Client: The target is a HAD family hydrolase from Saccharopolyspora, from a large enzyme family with many members that remove phosphate groups. The sequence may be only one domain of it. I also have a starting minibinder of 69 residues.
Target: MPDDEFAALVQEEADGSPPRVFALVEEYGQREDCEIFAWGLEFGKRAAVFDLDGTLFARCASADGAHALFSRIRNVRLAWPSAAAPQPRG
Starting binder: SSDLQLHELSPAFVVRFLRMTKRSIRERPQGVPLSLLRETLEEVVRYIRENIGEFSESQRREVEEILNQ

This is the structural model for those sequences.
């Protein structure tokens, strides 16, 4: 297989089912300020949550599960970065 | 009740989550009721107690330090 054809196959595989990037963003005041609390990747039935140093915090069932966990102790919101948002598949 | 799904967390993070919970009780962040923080603390402590074999000796000592603060 030519190199350019193989490169296209590699790209298609990567584009097929990428994990979704999410953030847990801590709110301060009443919608006055916010900061990233944690980052995450959501795979099909699993999510991984990382602190700001990149260390694995937790493995959760989902981004919603991670948000529910940390909402018990911090005023966090779940956000999906626009550049990392999954695109519809036809 | 185990709505927290703590079994999905590593032992190291459970200890870290315990510390964050105790800090939140002191700081009282806006939008998080104290009753929820206290319930969360009780759930985390119960989980650690019921799963103590998954925690190392150093993690168990850290838990004791956190709870004595």
């Amino acid at each position: 297989m030519p190199d350019d054809e193989f490169a296209a196959l590699v790209q298609e595989e990567a584009d097929g089912s990428p994990p979704r990037v999410f953030a847990l963003v801590e709110e301060y005041g009443q919608r006055e300020d916010c900061e990233i609390f944690a980052w995450g990747l959501e795979f099909g039935k699993r999510a991984a949550v990382f602190d700001l140093d990149g260390t694995l915090f937790a493995r959760c069932a989902s981004a919603d599960g991670a948000h529910a966990l940390f909402s018990r102790i911090r005023n966090v919101r779940l956000a999906w970065p626009s550049a990392a948002a999954p695109q519809p598949r036809g | 009740s185990s709505d927290l799904q703590l079994h999905e967390l590593s032992p190291a993070f459970v200890v870290r989550f315990l510390r964050m919970t105790k800090r939140s009780i002191r700081e009282r962040p806006q939008g998080v009721p104290l009753s929820l923080l206290r319930e969360t603390l009780e759930e985390v402590v119960r989980y650690i107690r019921e799963n103590i074999g998954e925690f190392s000796e150093s993690q168990r000592r850290e838990v004791e330090e956190i709870l004595n603060q």
What does the site look like?

Consultant: On the target, a helix running from Gly65 to Ile73 forms the centre, offering greasy Leu69, Phe70 and Ile73 alongside positively charged Arg72. Next to it are strand residues Phe37, Phe57, Ala58, Arg59 and Cys60, with loop residues Asp51, Arg74 and Asn75 around the rim. The binder meets this with an N-terminal loop, a first helix, a short connecting loop and a second helix. Everything here, the shapes and the changes in binding alike, comes from computation; nothing is measured. Mutations are tried on the template, the best design so far, and are carried forward only when predicted to improve it.

Client: Trial 1 is Phe17Leu + Val32Ile. How would you characterise its impact on the bound state?

Consultant: The bound state is predicted to be destabilised, so the template stays. Binder Phe17, in the first helix, covers target Leu69, Phe70 and Ile73, while Leu17 reaches only Leu69. Binder Val32, in the connecting loop, touches Ile73, Arg74 and Asn75; Ile32 loses Ile73. A likely reason is that leucine, smaller and not aromatic, covers less of the greasy patch, though the pair can't be separated.

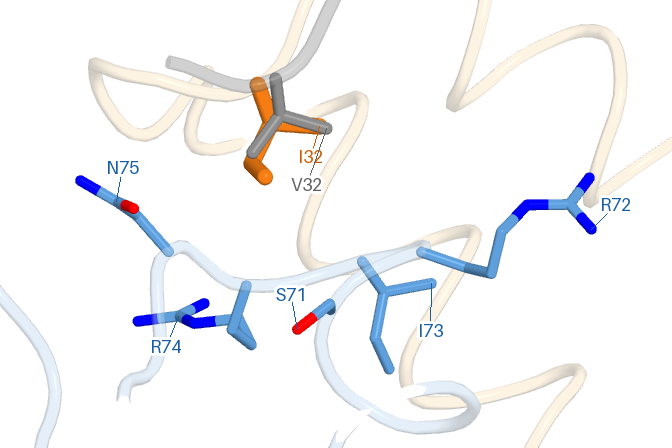
Val32Ile, with the old side chain in gray, the new one in orange and target residues Ser71 to Asn75 in blue. In every panel, a dashed line is a polar contact in that particular model; some don't hold up in repeat predictions, and the text doesn't count them.

Client: Trial 2 is Leu4Asp + Val32Trp. In terms of binding, is this variant an improvement or a regression over the template?

Consultant: A regression, by prediction. Leu4, in the N-terminal loop, rests on target Leu69 and Arg72, and Asp4 holds neither steadily. Trp32 keeps all of valine's contacts and adds Ser71, yet the backbone hydrogen bond from binder Gln30 to target Asn75 disappears, as does Leu36's contact with Arg72. Charged aspartate is probably a poor partner for greasy Leu69.

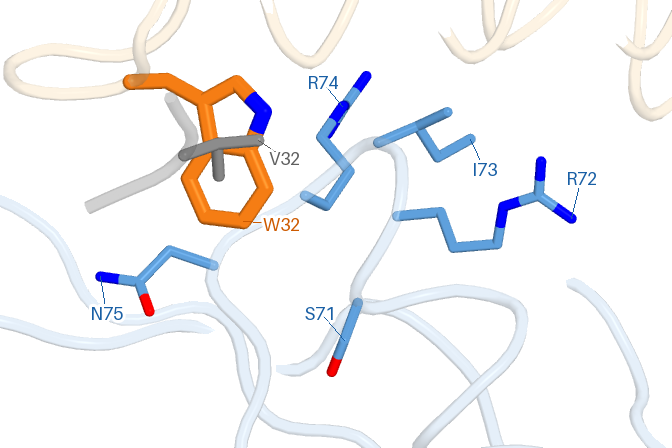
Val32Trp beside target residues Ser71, Arg72, Ile73, Arg74 and Asn75.

Client: Trial 3 is Phe13Val + Thr40Ser. Could you give me your verdict: a help, a hindrance, or neither for binding the target?

Consultant: A hindrance, according to the model. Phe13 sits early in the first helix against target Phe57 and Phe70; Val13 keeps only Phe57. In the second helix, Ser40 retains threonine's hydrogen bond and packing with Arg72, and binder Ser24 even gains a hydrogen bond to Arg74. The smaller, non-aromatic valine may simply cover too little, but Thr40Ser isn't cleared, since the two come together.

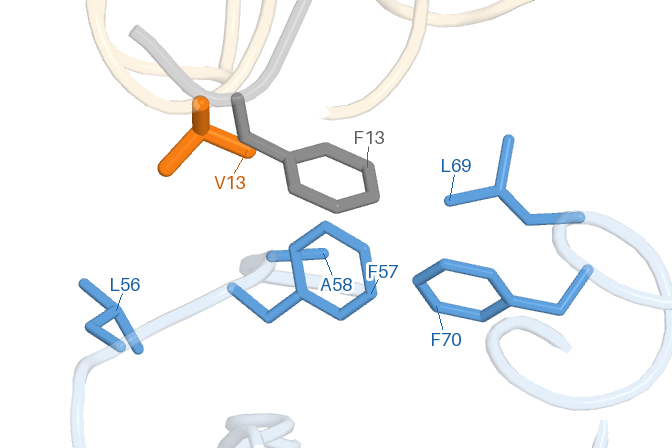
Phe13Val near target residues Leu56, Phe57, Ala58, Leu69 and Phe70.

Client: Trial 4 is Glu8Tyr + Leu9Asn, both in the N-terminal loop. Any binding penalty?

Consultant: None; it's a predicted bonus, and both mutations join the template. Glu8 only grazes target Arg59, Cys60 and Ala61, whereas Tyr8 lies firmly against Arg46, Arg59 and Ala61. Leu9 covers Ala58 and Leu69; Asn9 swaps Leu69 for Arg59 and bonds through its side chain to that residue's backbone. Neighbouring Gln5 also settles on Cys60, its side chain hydrogen-bonding to the backbones of Ala61 and Gly65. Polar asparagine probably suits exposed backbone better than leucine does, though the gain belongs to the pair.

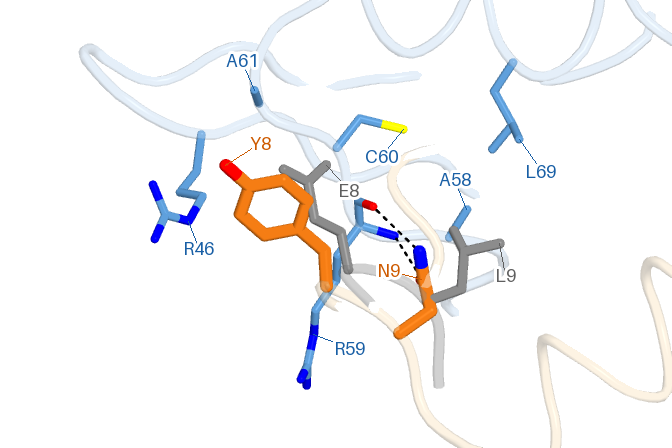
Glu8Tyr and Leu9Asn with target residues Arg46, Ala58, Arg59, Cys60, Ala61 and Leu69.

Client: Trial 5, on this updated template, is Ser24Gln + Leu37Met. Can I order it without worrying about losing binding?

Consultant: Yes, binding is expected to hold steady, but with no gain the template stays as it is. In the first helix, Gln24 keeps serine's side-chain hydrogen bond to the backbone of Ile73 and its packing there, and adds contact with Arg74. In the second helix, Met37 stays on Ile73 as leucine does. Binder Gln30 loses its contact with Gly29 and its backbone bond to Asn75, which may offset the gain at Arg74.

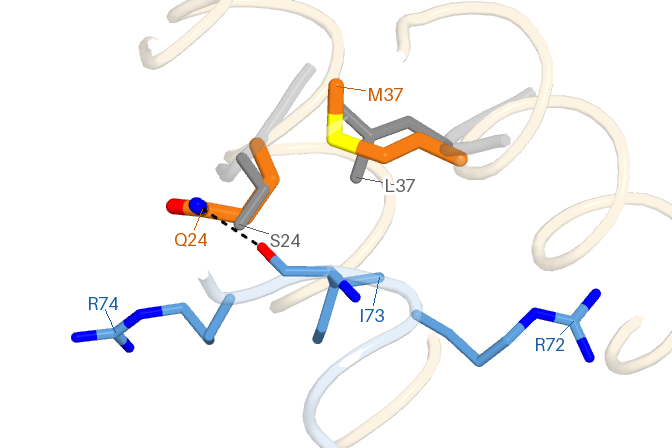
Ser24Gln and Leu37Met around target residues Arg72, Ile73 and Arg74.

Client: Trial 6 is Phe17Asn + Glu43Arg. When comparing with the template, has this version improved binding to the target?

Consultant: No, binding is predicted to decline sharply. Phe17's greasy contacts with Leu69, Phe70 and Ile73 give way to a single hydrogen bond from Asn17 to Arg74. Glu43, in the second helix, forms a salt bridge with target Arg72, and Arg43 finds no lasting partner. Placing positive charge near Arg72 probably invites repulsion. The binder also docks differently, so contact-by-contact comparison is loose.

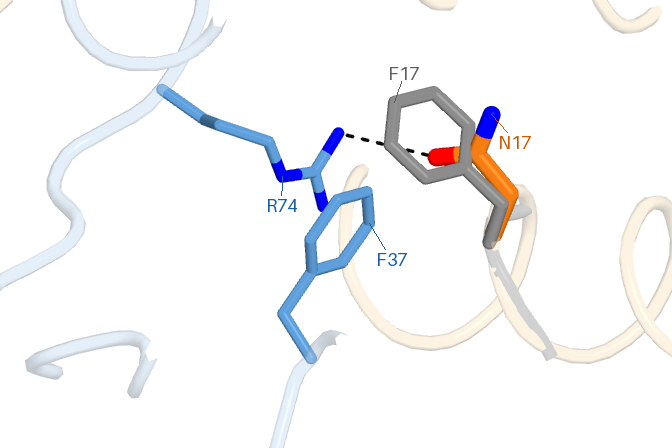
Phe17Asn near target residues Phe37 and Arg74, with the old binder laid onto the new pose.

Client: Trial 7 is Leu36Ala + Leu37His, neighbours in the second helix. How would you characterise the impact on the bound state?

Consultant: The bound state is strongly destabilised in the prediction. Leu36 lies against target Arg72, which Ala36 hardly reaches, presumably because it is too small. His37 still touches Ile73. Farther away, Gln5 loses its contacts with Cys60 and Gly65, while Gln30 gains a side-chain hydrogen bond to Gly29's backbone. The local contacts alone don't account for so large a fall.

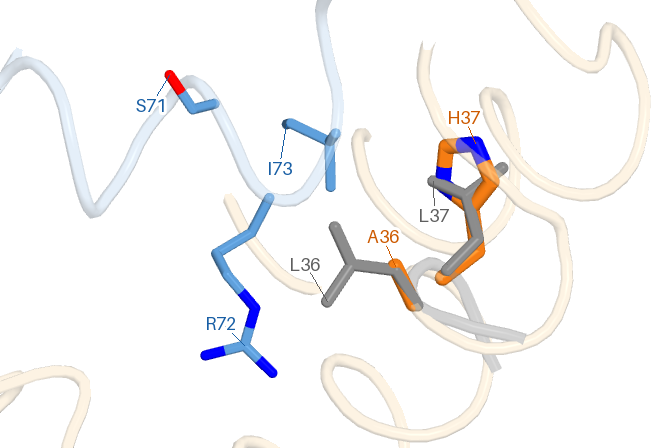
Leu36Ala and Leu37His facing target residues Ser71, Arg72 and Ile73.

Client: Trial 8 is Ser1Leu + Val32Ser. Is this variant an improvement or a regression over the template?

Consultant: A regression, on the model's reckoning. Residue 1, at the start of the binder, has no steady contact with the target as either serine or leucine. At position 32, valine's packing on Ile73, Arg74 and Asn75 shrinks to a light touch with serine. Serine is smaller and more polar, so it likely offers Ile73 less greasy cover.

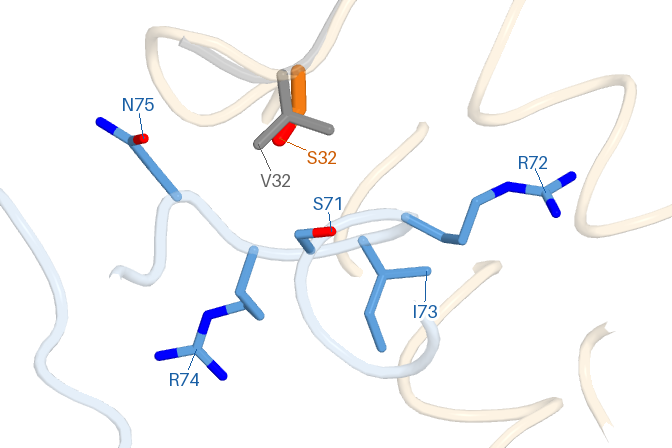
Val32Ser beside target residues Ser71, Arg72, Ile73, Arg74 and Asn75.

Client: Trial 9 is Phe13Val + Gln30Asn. Your verdict: a help, a hindrance, or neither?

Consultant: A help, by prediction, and both mutations enter the template. Here Phe13 packs on target Phe57, Ala58, Leu69 and Phe70, and Val13 only skims Leu56, Phe57 and Ala58. In the connecting loop, Asn30 keeps glutamine's backbone hydrogen bond to Asn75 and adds one from its side chain to the backbone of Gly29. That extra polar bond may help pay for the lost packing. Phe13Val also appears in Trial 3, with a different partner and template, so its own effect remains open.

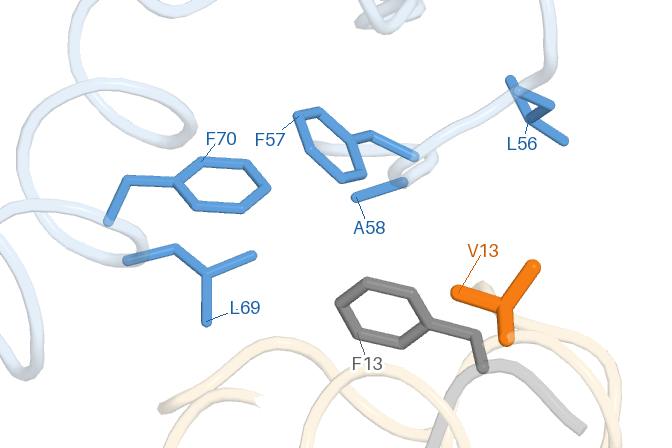
Phe13Val near target residues Leu56, Phe57, Ala58, Leu69 and Phe70.

Client: Trial 10, on the new template, is Leu4Met + Thr21Met. Any binding penalty?

Consultant: Yes, a large predicted penalty. Oddly, Met4 keeps leucine's contacts with Leu69 and Arg72, and Met21, in the first helix, stays on Ile73 as threonine does. Arg16 even gains a hydrogen bond to the backbone of Leu56, and Glu27 a salt bridge with Arg74. Against that, Gln5 loses its hold on Cys60 and Gly65. That may contribute, but the contacts don't really explain the size of the drop.

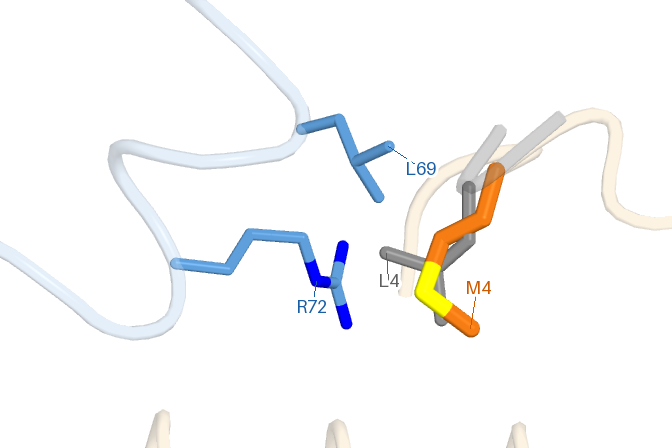
Leu4Met against target residues Leu69 and Arg72.

Client: Trial 11 is Asn9Phe + Met20Tyr. Can I order it without worrying about losing binding?

Consultant: No, binding likely drops, and by a lot. Phe9 covers Ala58, Arg59 and Leu69 but gives up asparagine's hydrogen bond to Arg59's backbone, which a greasy side chain cannot make. In the first helix, Met20 touches Phe37, Phe57, Phe70 and Ile73; Tyr20 retains only the first two. Gln5 also loses Cys60 and its bonds to Ala61 and Gly65. New links from Ser24 and Glu27 to Arg74 evidently don't compensate in the model.

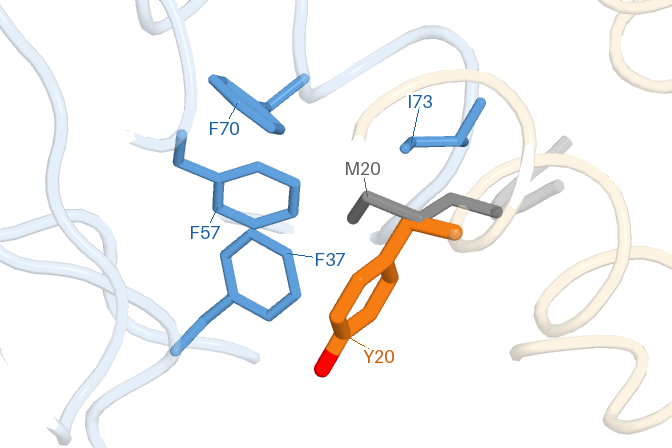
Met20Tyr among target residues Phe37, Phe57, Phe70 and Ile73.

Client: Trial 12 is Val13Met + Arg16Trp, both in the first helix. Compared with the template, has binding improved?

Consultant: No, binding is predicted to decline. Met13 shifts its light touches to Phe57, Ala58, Leu69 and Phe70. Arg16 packs on Phe57 and forms a salt bridge with target Asp51; Trp16 gains Phe70 but, being uncharged, cannot keep that bridge, a plausible reason for the loss. Met20 also comes away from Phe37, Phe57 and Phe70.

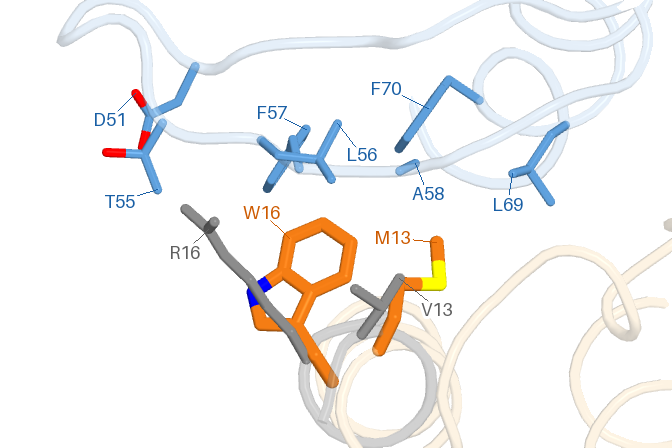
Val13Met and Arg16Trp near target residues Asp51, Thr55, Leu56, Phe57, Ala58, Leu69 and Phe70.

Client: Trial 13 is Asn30Lys + Glu43Asn. How would you characterise the impact on the bound state?

Consultant: The bound state is destabilised, the prediction says. Lys30 loses both hydrogen bonds, to Gly29 and Asn75, and merely brushes Asn75. Asn43 only grazes Arg72, probably because a neutral side chain can't replace glutamate's salt bridge. Val13 gains packing on Leu56, and Ser24 and Glu27 pick up Arg74, but the net prediction is still a loss.

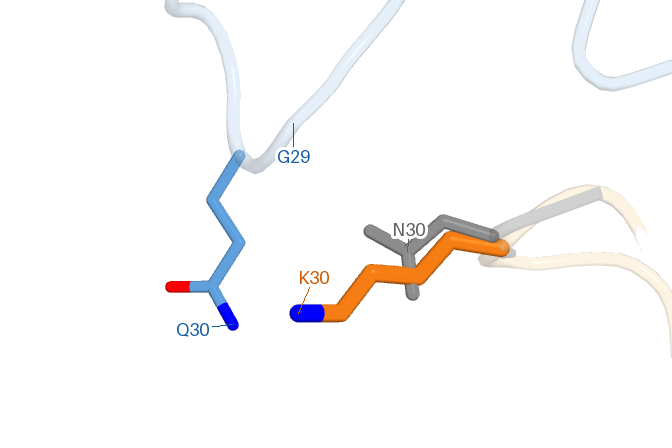
Asn30Lys near target residues Gly29 and Gln30.

Client: Trial 14 is Gly31Ser + Leu36Asp. Improvement or regression over the template?

Consultant: A marked regression, as predicted. In the template, Gly31 in the connecting loop only brushes Asn75, while Leu36 packs on Arg72. The variant yields no trustworthy bound structure, so its new contacts can't be read. Aspartate lacks leucine's greasy bulk, which may matter here, but Gly31Ser could contribute too.

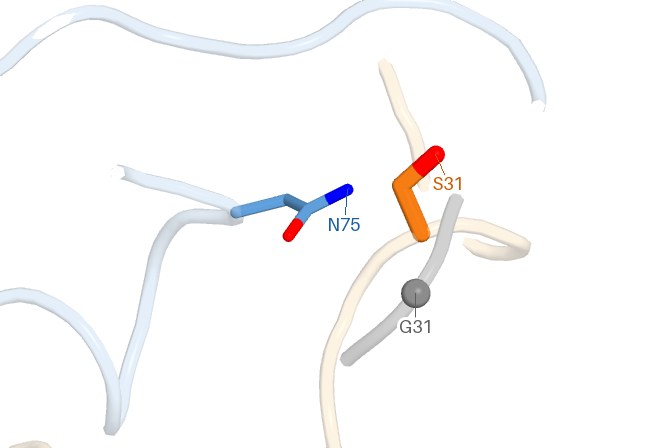
Gly31Ser near target residue Asn75, with the variant laid onto the earlier design's pose.

Client: Trial 15 is Leu4Phe + Val32Ile. A help, a hindrance, or neither?

Consultant: A hindrance, the model suggests. Phe4 keeps leucine's contacts with Leu69 and Arg72. Ile32 holds Arg74 and Asn75 but loses Ile73, just as in Trial 1. The added size at position 32 may fit less well against Ile73, though the contacts give only a partial explanation.

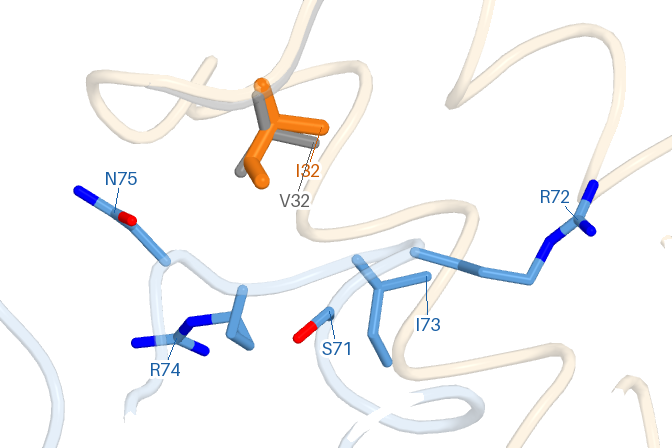
Val32Ile beside target residues Ser71, Arg72, Ile73, Arg74 and Asn75.

Client: Trial 16 is Leu37Lys + Glu43Pro, in the second helix. Any binding penalty?

Consultant: Yes, a severe one in the prediction. Leu37 normally covers Ile73 and Glu43 bridges to Arg72. No dependable bound structure emerges for the variant, so what replaces those contacts is unknown. Uncharged proline cannot restore the salt bridge, which is one likely factor.

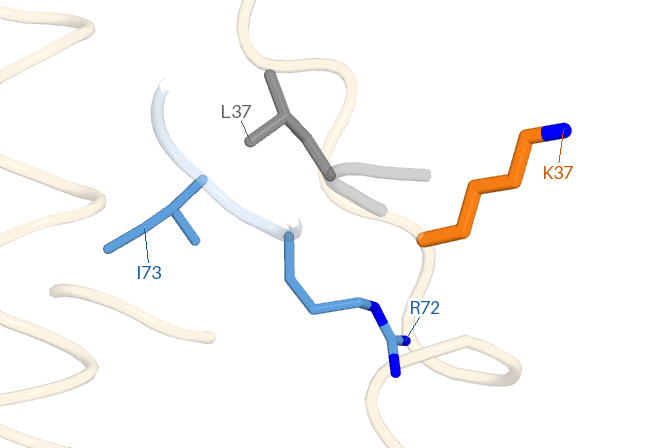
Leu37Lys near target residues Arg72 and Ile73, with the variant laid onto the earlier design's pose.

Client: Trial 17 is Phe17Val + Ser24Asp, in the first helix. Can I order it without worrying about losing binding?

Consultant: No, binding is expected to drop heavily. The template's Phe17 spans Leu69, Phe70 and Ile73, and Ser24 packs on Ile73 and hydrogen-bonds to its backbone. Again the modelled complex is too uncertain to show new contacts. Valine is much smaller than phenylalanine and probably leaves greasy surface uncovered; the share due to Ser24Asp is unclear.

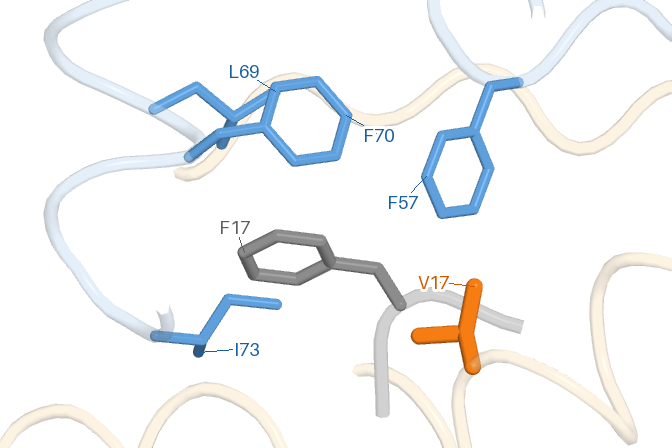
Phe17Val near target residues Phe57, Leu69, Phe70 and Ile73.

Client: Which design stands at the end?

Consultant: The template from Trial 9, carrying Glu8Tyr, Leu9Asn, Phe13Val and Gln30Asn. It is predicted to bind far better than the starting design.
Final binder: SSDLQLHYNSPAVVVRFLRMTKRSIRERPNGVPLSLLRETLEEVVRYIRENIGEFSESQRREVEEILNQ

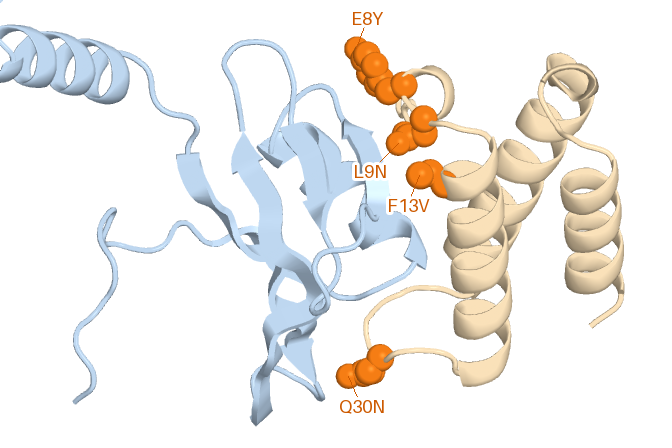
The whole final complex, target in pale blue and binder in pale orange, with the side chains that differ from the start as orange spheres.

Client: So what does this target want from a binder?

Consultant: The predictions favor a greasy core with polar and charged contacts around it. At binder position 17, keep phenylalanine over Leu69, Phe70 and Ile73: leucine, asparagine and valine all appear in losing pairs. Position 32 favors valine, as isoleucine, tryptophan and serine all come with losses. Leucine looks safest at 4 and 36, and methionine at 20. Position 37 wants a greasy side chain on Ile73; methionine is tolerated in its one trial, while histidine and lysine sit in much weaker pairs.

For charge, the model favors glutamate at 43 facing Arg72, where arginine, asparagine and proline all accompany losses, and arginine at 16 facing Asp51. In the N-terminal loop, it favors tyrosine at 8 and asparagine at 9, with Gln5 held against Cys60, Ala61 and Gly65. Asparagine at 30 can bond with Gly29 and Asn75; lysine there loses both bonds.

Avoid trading greasy cover for charge, putting positive charge near Arg72, or counting on sheer side-chain size to improve the predicted binding. Some doubt remains, because every trial changes two residues. Position 13 is the least settled, with valine in both a losing and a winning pair, and kept contacts are no guarantee, as Trial 10 shows.